An arginine on a loop was the landmark of this site, with a hydrophobic patch and several acidic side chains for company. The target was a DUF1993 domain-containing protein from Enterobacterales, and the binder was an 84-residue minibinder with three helices. Nothing was measured in a laboratory: every structure and every effect was a computed prediction.

Target sequence: MSASLYVSTAAQYVRGLENLSALLEKGANWAKEKGLSEDAVLNSRLAEDMFPLARQVQIVSDISKGAVARLAGLTPPAYEDNEKTFEELQGRIAKTLEFIRSVKPEQLEGDDERPIVVKMRTGELNFTAKQYVMDFATPNVFFHITTTYAILRHEGVNLGKTDFLGAF

Starting binder sequence: SEEEKLSESAKNLLKIIVETLKGILKKEKEELKGKSKKEKKEIKKKSKRKRKNYLQEFAMDPLKDDEPEDALDLLKKAADKVLN

The binder's first two helices lay along target Glu48, Asp49, Phe51, Arg55 and Glu80, and the loop after them met the target strand leading to that arginine, Arg121. Each variant was made from the best binder so far, the incumbent, and compared with it.

The first variant combined K50V and M60L. Binder Lys50 had formed a salt bridge with target Glu48 and rested against Asp49, while binder Met60 only grazed the target. Predicted binding was weaker. No reliable pose emerged, so the lost salt bridge was only a plausible cause.

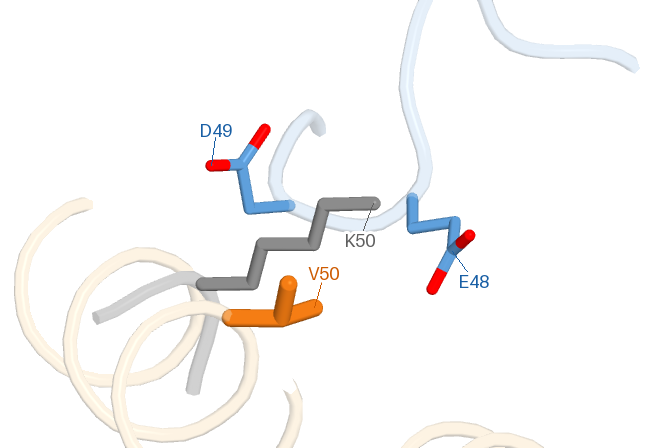
K50V is shown near target Glu48 and Asp49, with the old side chain gray, the new one orange and target residues blue. Only one of the repeated predictions is pictured each time, with dashes for its possible hydrogen bonds; the text counts only contacts that most of the models share.

S9Y and I24Y replaced a serine hydrogen-bonded to target Glu80 and an isoleucine lying against target Glu48. Computed binding fell sharply, and the binder could not be placed with confidence. One or both tyrosines may have been too bulky.

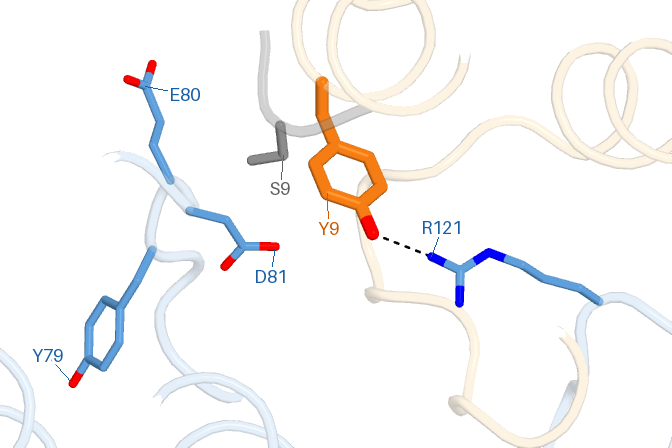
S9Y is shown with target Tyr79, Glu80, Asp81 and Arg121.

A59Y enlarged a residue that had just brushed target Met120, Arg121 and Thr122. The variant was predicted to bind worse. Its pose was uncertain, but the space around the alanine may have been too small for a ring.

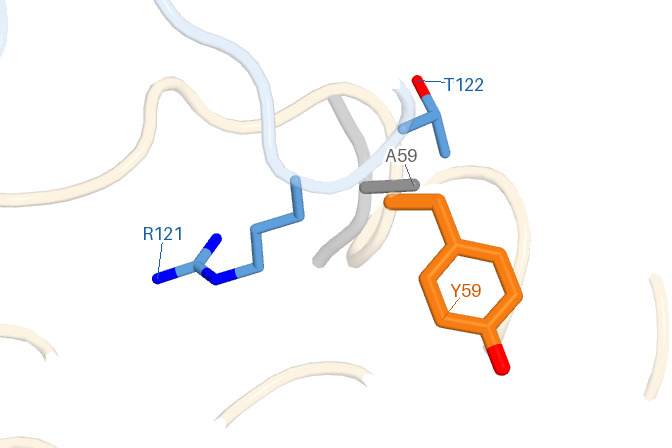
A59Y is shown beside target Arg121 and Thr122.

K50V was next paired with E67D, altering the binder's salt-bridge partners for target Glu48 and Arg121, respectively. The pair was predicted to be severely damaging and gave no dependable pose. Since the drop exceeded that of the earlier K50V variant, aspartate's shorter reach may have added to the cost.

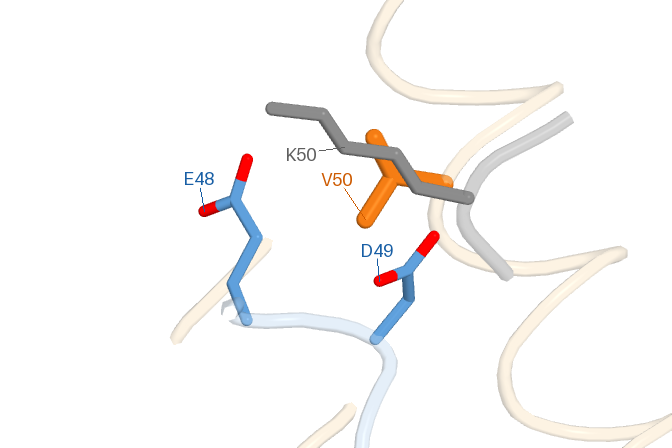
K50V is shown with target Glu48 and Asp49.

L13M and K27R changed a leucine touching target Arg55 and a lysine paired with target Glu48. They were predicted to be tolerated, and the starting design remained the incumbent. Binder Met13 lay against target Arg121, and binder Arg27 kept the salt bridge. Preserving each side chain's character probably sufficed.

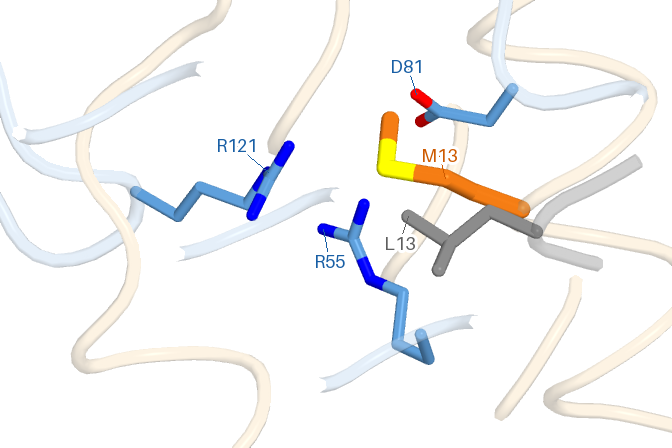
L13M is shown among target Arg55, Asp81 and Arg121.

F58V came with L72Y. Binder Phe58 had touched target Phe51 and hydrogen-bonded through its backbone to target Arg121, against which binder Leu72 also rested. Predicted binding was stronger, and this variant became the incumbent. Binder Val58 still met target Phe51, binder Tyr72 lay against target Arg121, and the first helix gained hydrogen bonds to target Glu80 and Asp81. An aromatic ring suits arginine's flat, charged end, though neither mutation could be credited alone.

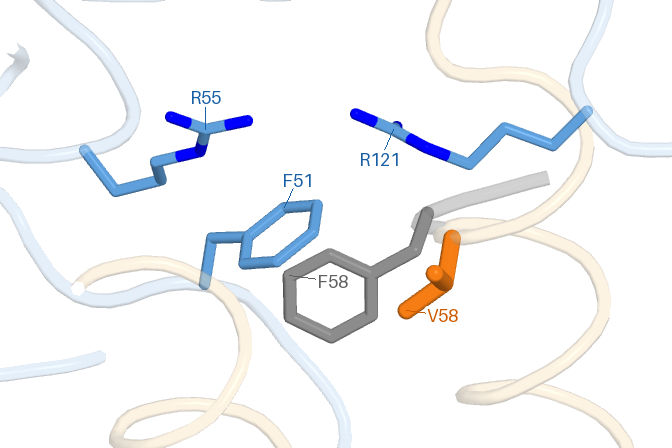
F58V is shown with target Phe51, Arg55 and Arg121.

N12R and K64Y replaced an asparagine that hydrogen-bonded to the backbone of target Glu80 and Asp81, and a lysine that bridged target Asp62 and Asp81. Computed binding went down steeply. Binder Arg12 touched target Asn82, while binder Tyr64 met target Asp62 and Gly66 and hydrogen-bonded to Arg70. These contacts apparently could not repay the lost backbone bonds and charge pairs.

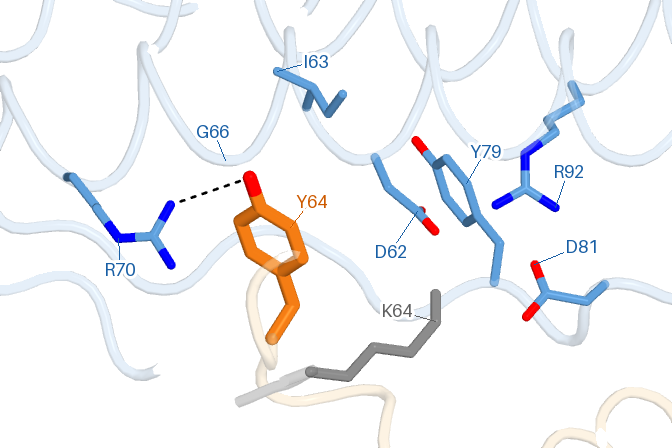
K64Y is shown among target Asp62, Gly66, Arg70, Asp81 and Arg92.

D61M removed an aspartate that formed salt bridges with target Arg55 and Arg121. Predicted binding hardly moved, and the incumbent stayed. Binder Met61 settled against target Phe51, Ile59 and Arg121, making a backbone-to-backbone hydrogen bond with that arginine. The new packing seemed to be an even trade for the salt bridges.

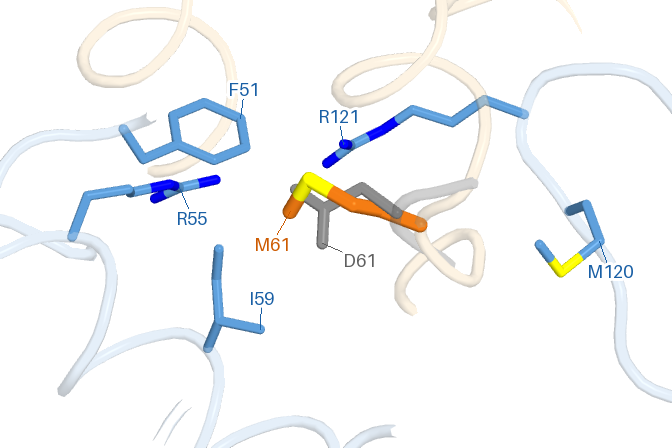
D61M is shown with target Phe51, Arg55, Ile59 and Arg121.

L13F and I24A altered a leucine that now touched target Phe51 and an isoleucine covering target Glu48 and Asp49. This variant was predicted to bind far worse. Binder Phe13 reached target Phe51, Arg55 and Arg121, but binder Ile16 lost contact with target Phe51, and binder Ala24 made no steady contact. Crowding at one position or a gap at the other could have been responsible.

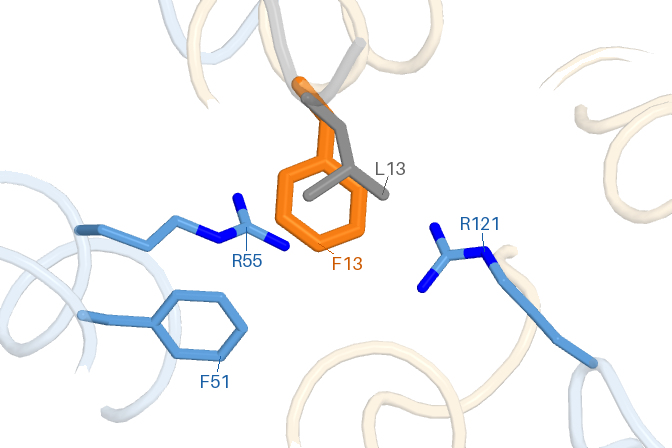
L13F is shown beside target Phe51, Arg55 and Arg121.

I16E was combined with D61M. Binder Ile16 had lain against target Phe51 and Arg55, and binder Asp61 had bridged target Arg55 and Arg121. Computed binding went up, and both mutations were carried forward. Binder Glu16 touched target Pro52 and formed a salt bridge with Arg55, while binder Met61 covered target Phe51 and Ile59. Because D61M alone had been neutral, the glutamate appeared to make the difference, probably by giving target Arg55 a new charge partner while the methionine supplied packing.

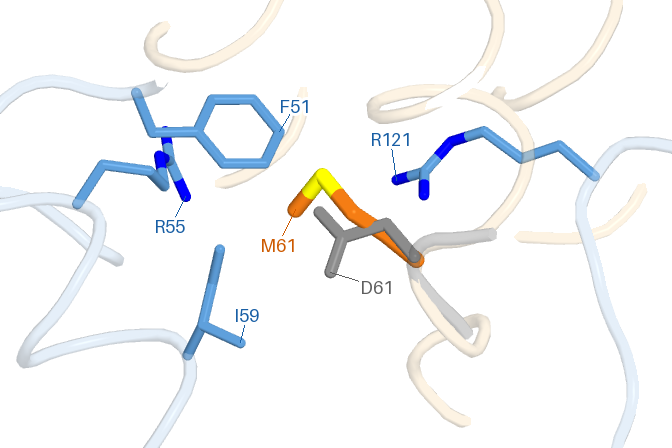
D61M is shown among target Phe51, Arg55, Ile59 and Arg121.

L75Y changed a third-helix leucine that rested on target Arg121. It was predicted to be advantageous and entered the incumbent. Binder Tyr75 only skimmed the arginine, so its own contacts did not explain the gain. The binder may have settled differently, since its Leu13 now met target Arg55, its Thr20 packed against target Arg45, and its Met61 paired backbones with target Arg121.

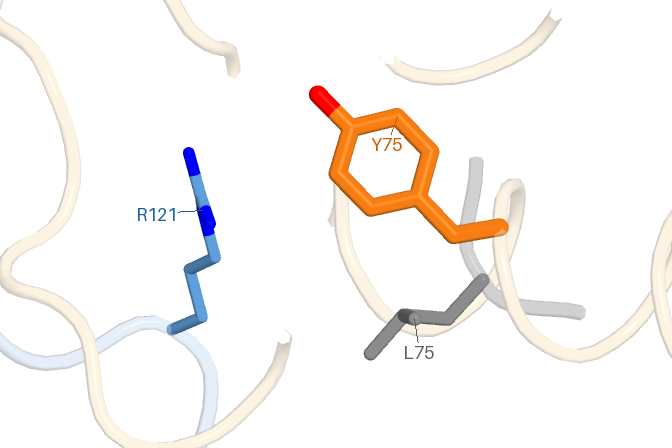
L75Y is shown next to target Arg121.

Y54F took the hydroxyl from a ring lying against target Asp49 and Phe51. Computed binding was essentially unchanged, and the tyrosine was retained. Binder Phe54 touched the same residues, suggesting that the ring mattered more than the hydroxyl.

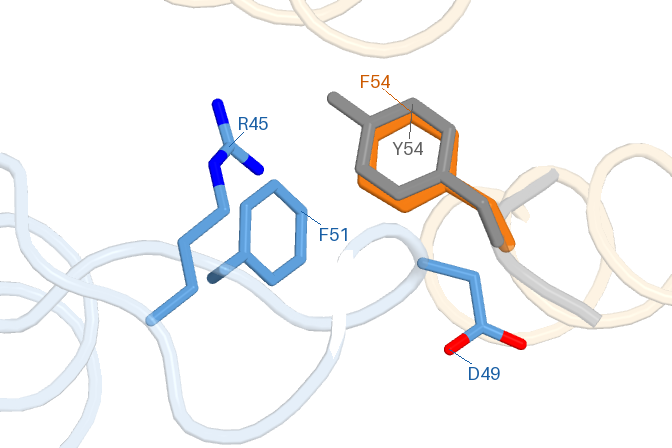
Y54F is shown with target Arg45, Asp49 and Phe51.

S9Q lengthened a residue that sat against target Glu80 and Asp81 and shared a backbone hydrogen bond with the former. Predicted binding weakened. Binder Gln9 still touched both, but that bond was gone, as was the one from binder Asn12 to the backbone of target Glu80. A larger side chain probably held the chains apart, which would also fit the S9Y variant.

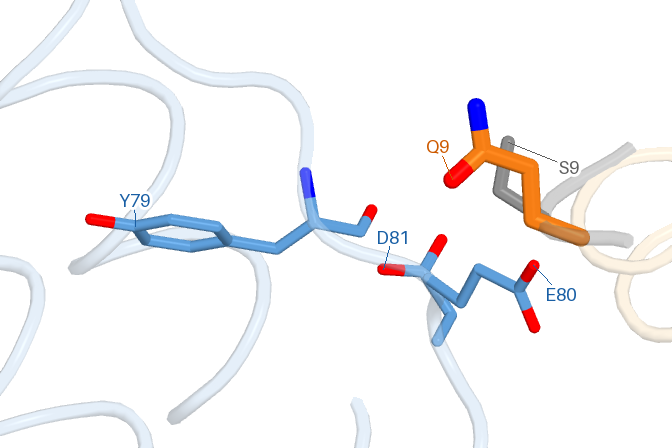
S9Q is shown beside target Tyr79, Glu80 and Asp81.

P62N replaced a loop proline nestled among target Ile63, Val118, Met120 and Phe136. The mutation was predicted to be damaging. Binder Asn62 made only glancing contacts, and binder Met61 lost its backbone pairing with target Arg121. A polar, more flexible residue likely suited neither the hydrophobic patch nor the loop's shape.

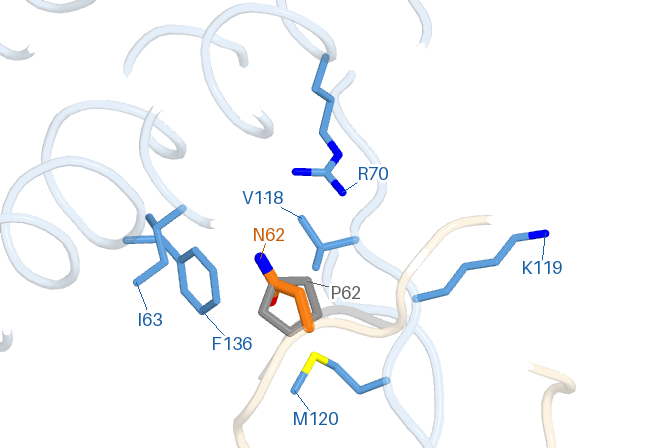
P62N is shown among target Ile63, Val118, Met120 and Phe136.

E67W exchanged a glutamate paired with target Arg121 for a large aromatic residue. Computed binding declined. Binder Trp67 found no lasting contact, and binder Met61 lost both its hold on target Ile59 and its backbone pairing. The salt bridge may have helped seat the loop, consistent with the variant containing E67D.

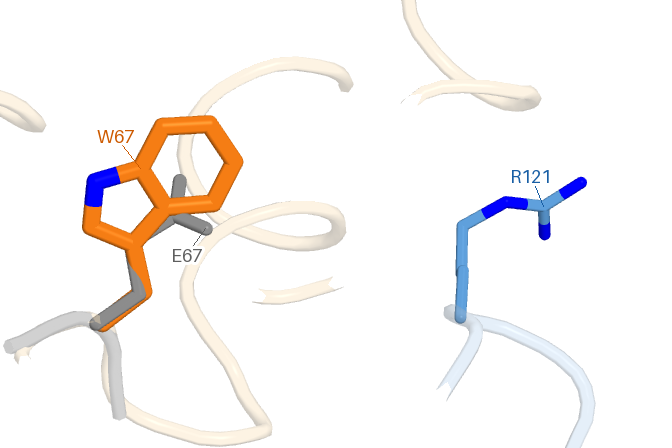
E67W is shown near target Arg121.

T20E and L63F changed a threonine hydrogen-bonded to target Arg45 and a leucine that paired backbones with target Lys119 and touched Arg121. Predicted binding was much weaker. The local contacts did not show why: binder Glu20 formed a salt bridge with target Arg45, and binder Phe63 spread over target Lys119, Met120 and Arg121. However, the backbone pairing with target Lys119 disappeared, as did that between binder Ser9 and target Glu80, suggesting a wider loss of fit.

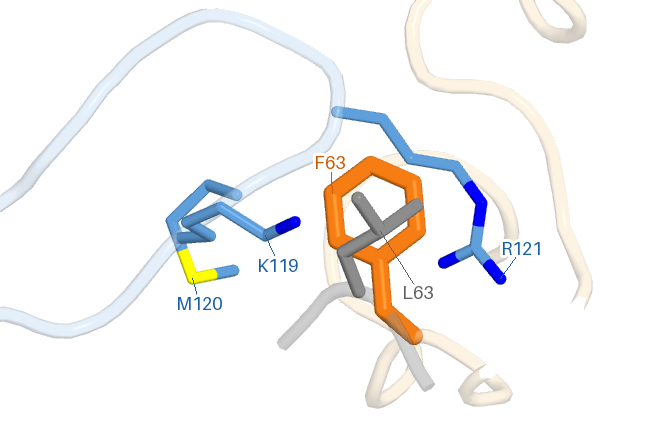
L63F is shown with target Lys119, Met120 and Arg121.

L13P put proline in the first helix, where leucine had leaned on target Arg55. Computed binding dropped heavily. Binder Pro13 scarcely reached target Arg121, and binder Glu8 and Ser9 lost their contacts with target Glu80. Lacking an amide hydrogen, proline probably distorted the helix, whereas the methionine tolerated here favors helices.

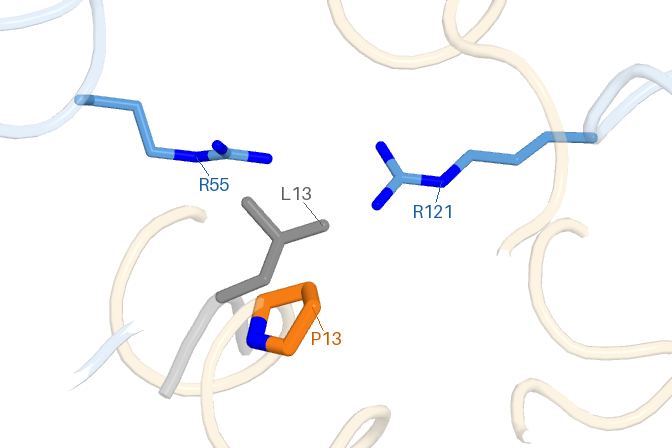
L13P is shown beside target Arg55 and Arg121.

E8Q and Y75F altered a glutamate lying against target Glu80 and the tyrosine that skimmed target Arg121. The variant was predicted to bind about as well as the incumbent and was not adopted. Both new side chains kept those contacts, although the backbone pairings of binder Ser9 and Met61 were lost. Neither the charge nor the hydroxyl seemed essential, and those pairings alone apparently did not decide an outcome.

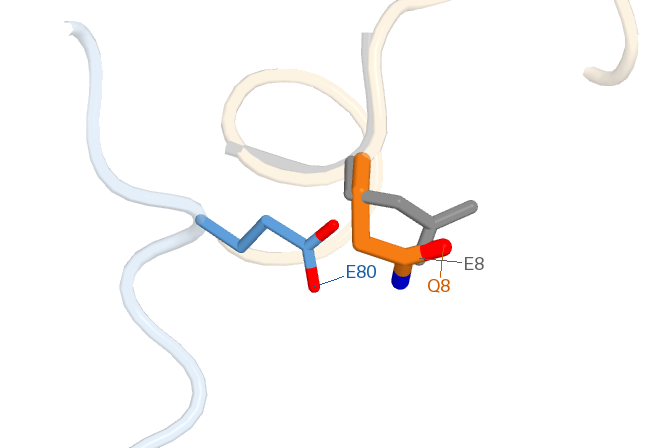
E8Q is shown next to target Glu80.

The best design overall carried I16E, F58V, D61M, L72Y and L75Y. It had a confidently modelled interface and was predicted to bind far better than the start.

Final binder sequence: SEEEKLSESAKNLLKEIVETLKGILKKEKEELKGKSKKEKKEIKKKSKRKRKNYLQEVAMMPLKDDEPEDAYDLYKKAADKVLN

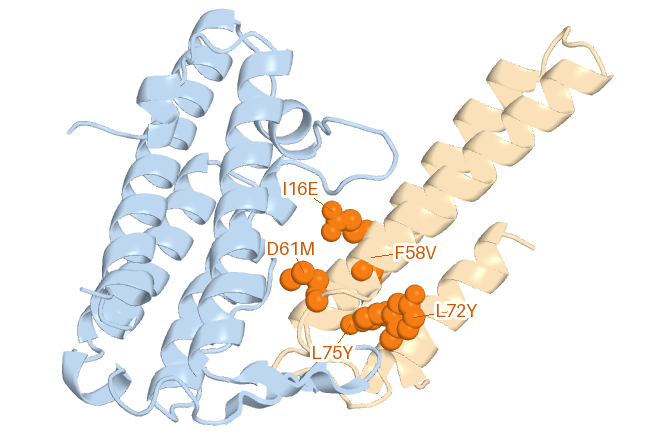
The whole final complex is shown with the target pale blue, the binder pale orange and the side chains that differ from the start as orange spheres.

The predictions favored a binder that covered the target's hydrophobic residues and gave the surrounding charges partners. On the binder, an aromatic ring at 54, Val58 and Met61 served the target's Phe51 and Ile59 region, and Pro62 fitted the patch around target Met120 and Phe136. Acidic binder residues at 16 and 67 answered target Arg55 and Arg121, basic ones at 27 and 50 answered target Glu48, and binder Lys64 bridged target Asp62 and Asp81. Near target Arg121, the favored binder had aromatic residues at 72 and 75, the former tested only alongside F58V. Binder Ser9, Asn12 and Leu63 held the target's backbone through hydrogen bonds.

The predictions disfavored bulk at binder positions 9 and 59, proline at 13, asparagine at 62 and tryptophan at 67. Less certainly, because the mutations came in pairs, they argued against removing the binder's lysines at 50 and 64, resizing its Ile24, or enlarging its Asn12, Thr20 or Leu63. Trading salt bridges for packing improved predicted binding only when another binder residue took over the pairing with target Arg55.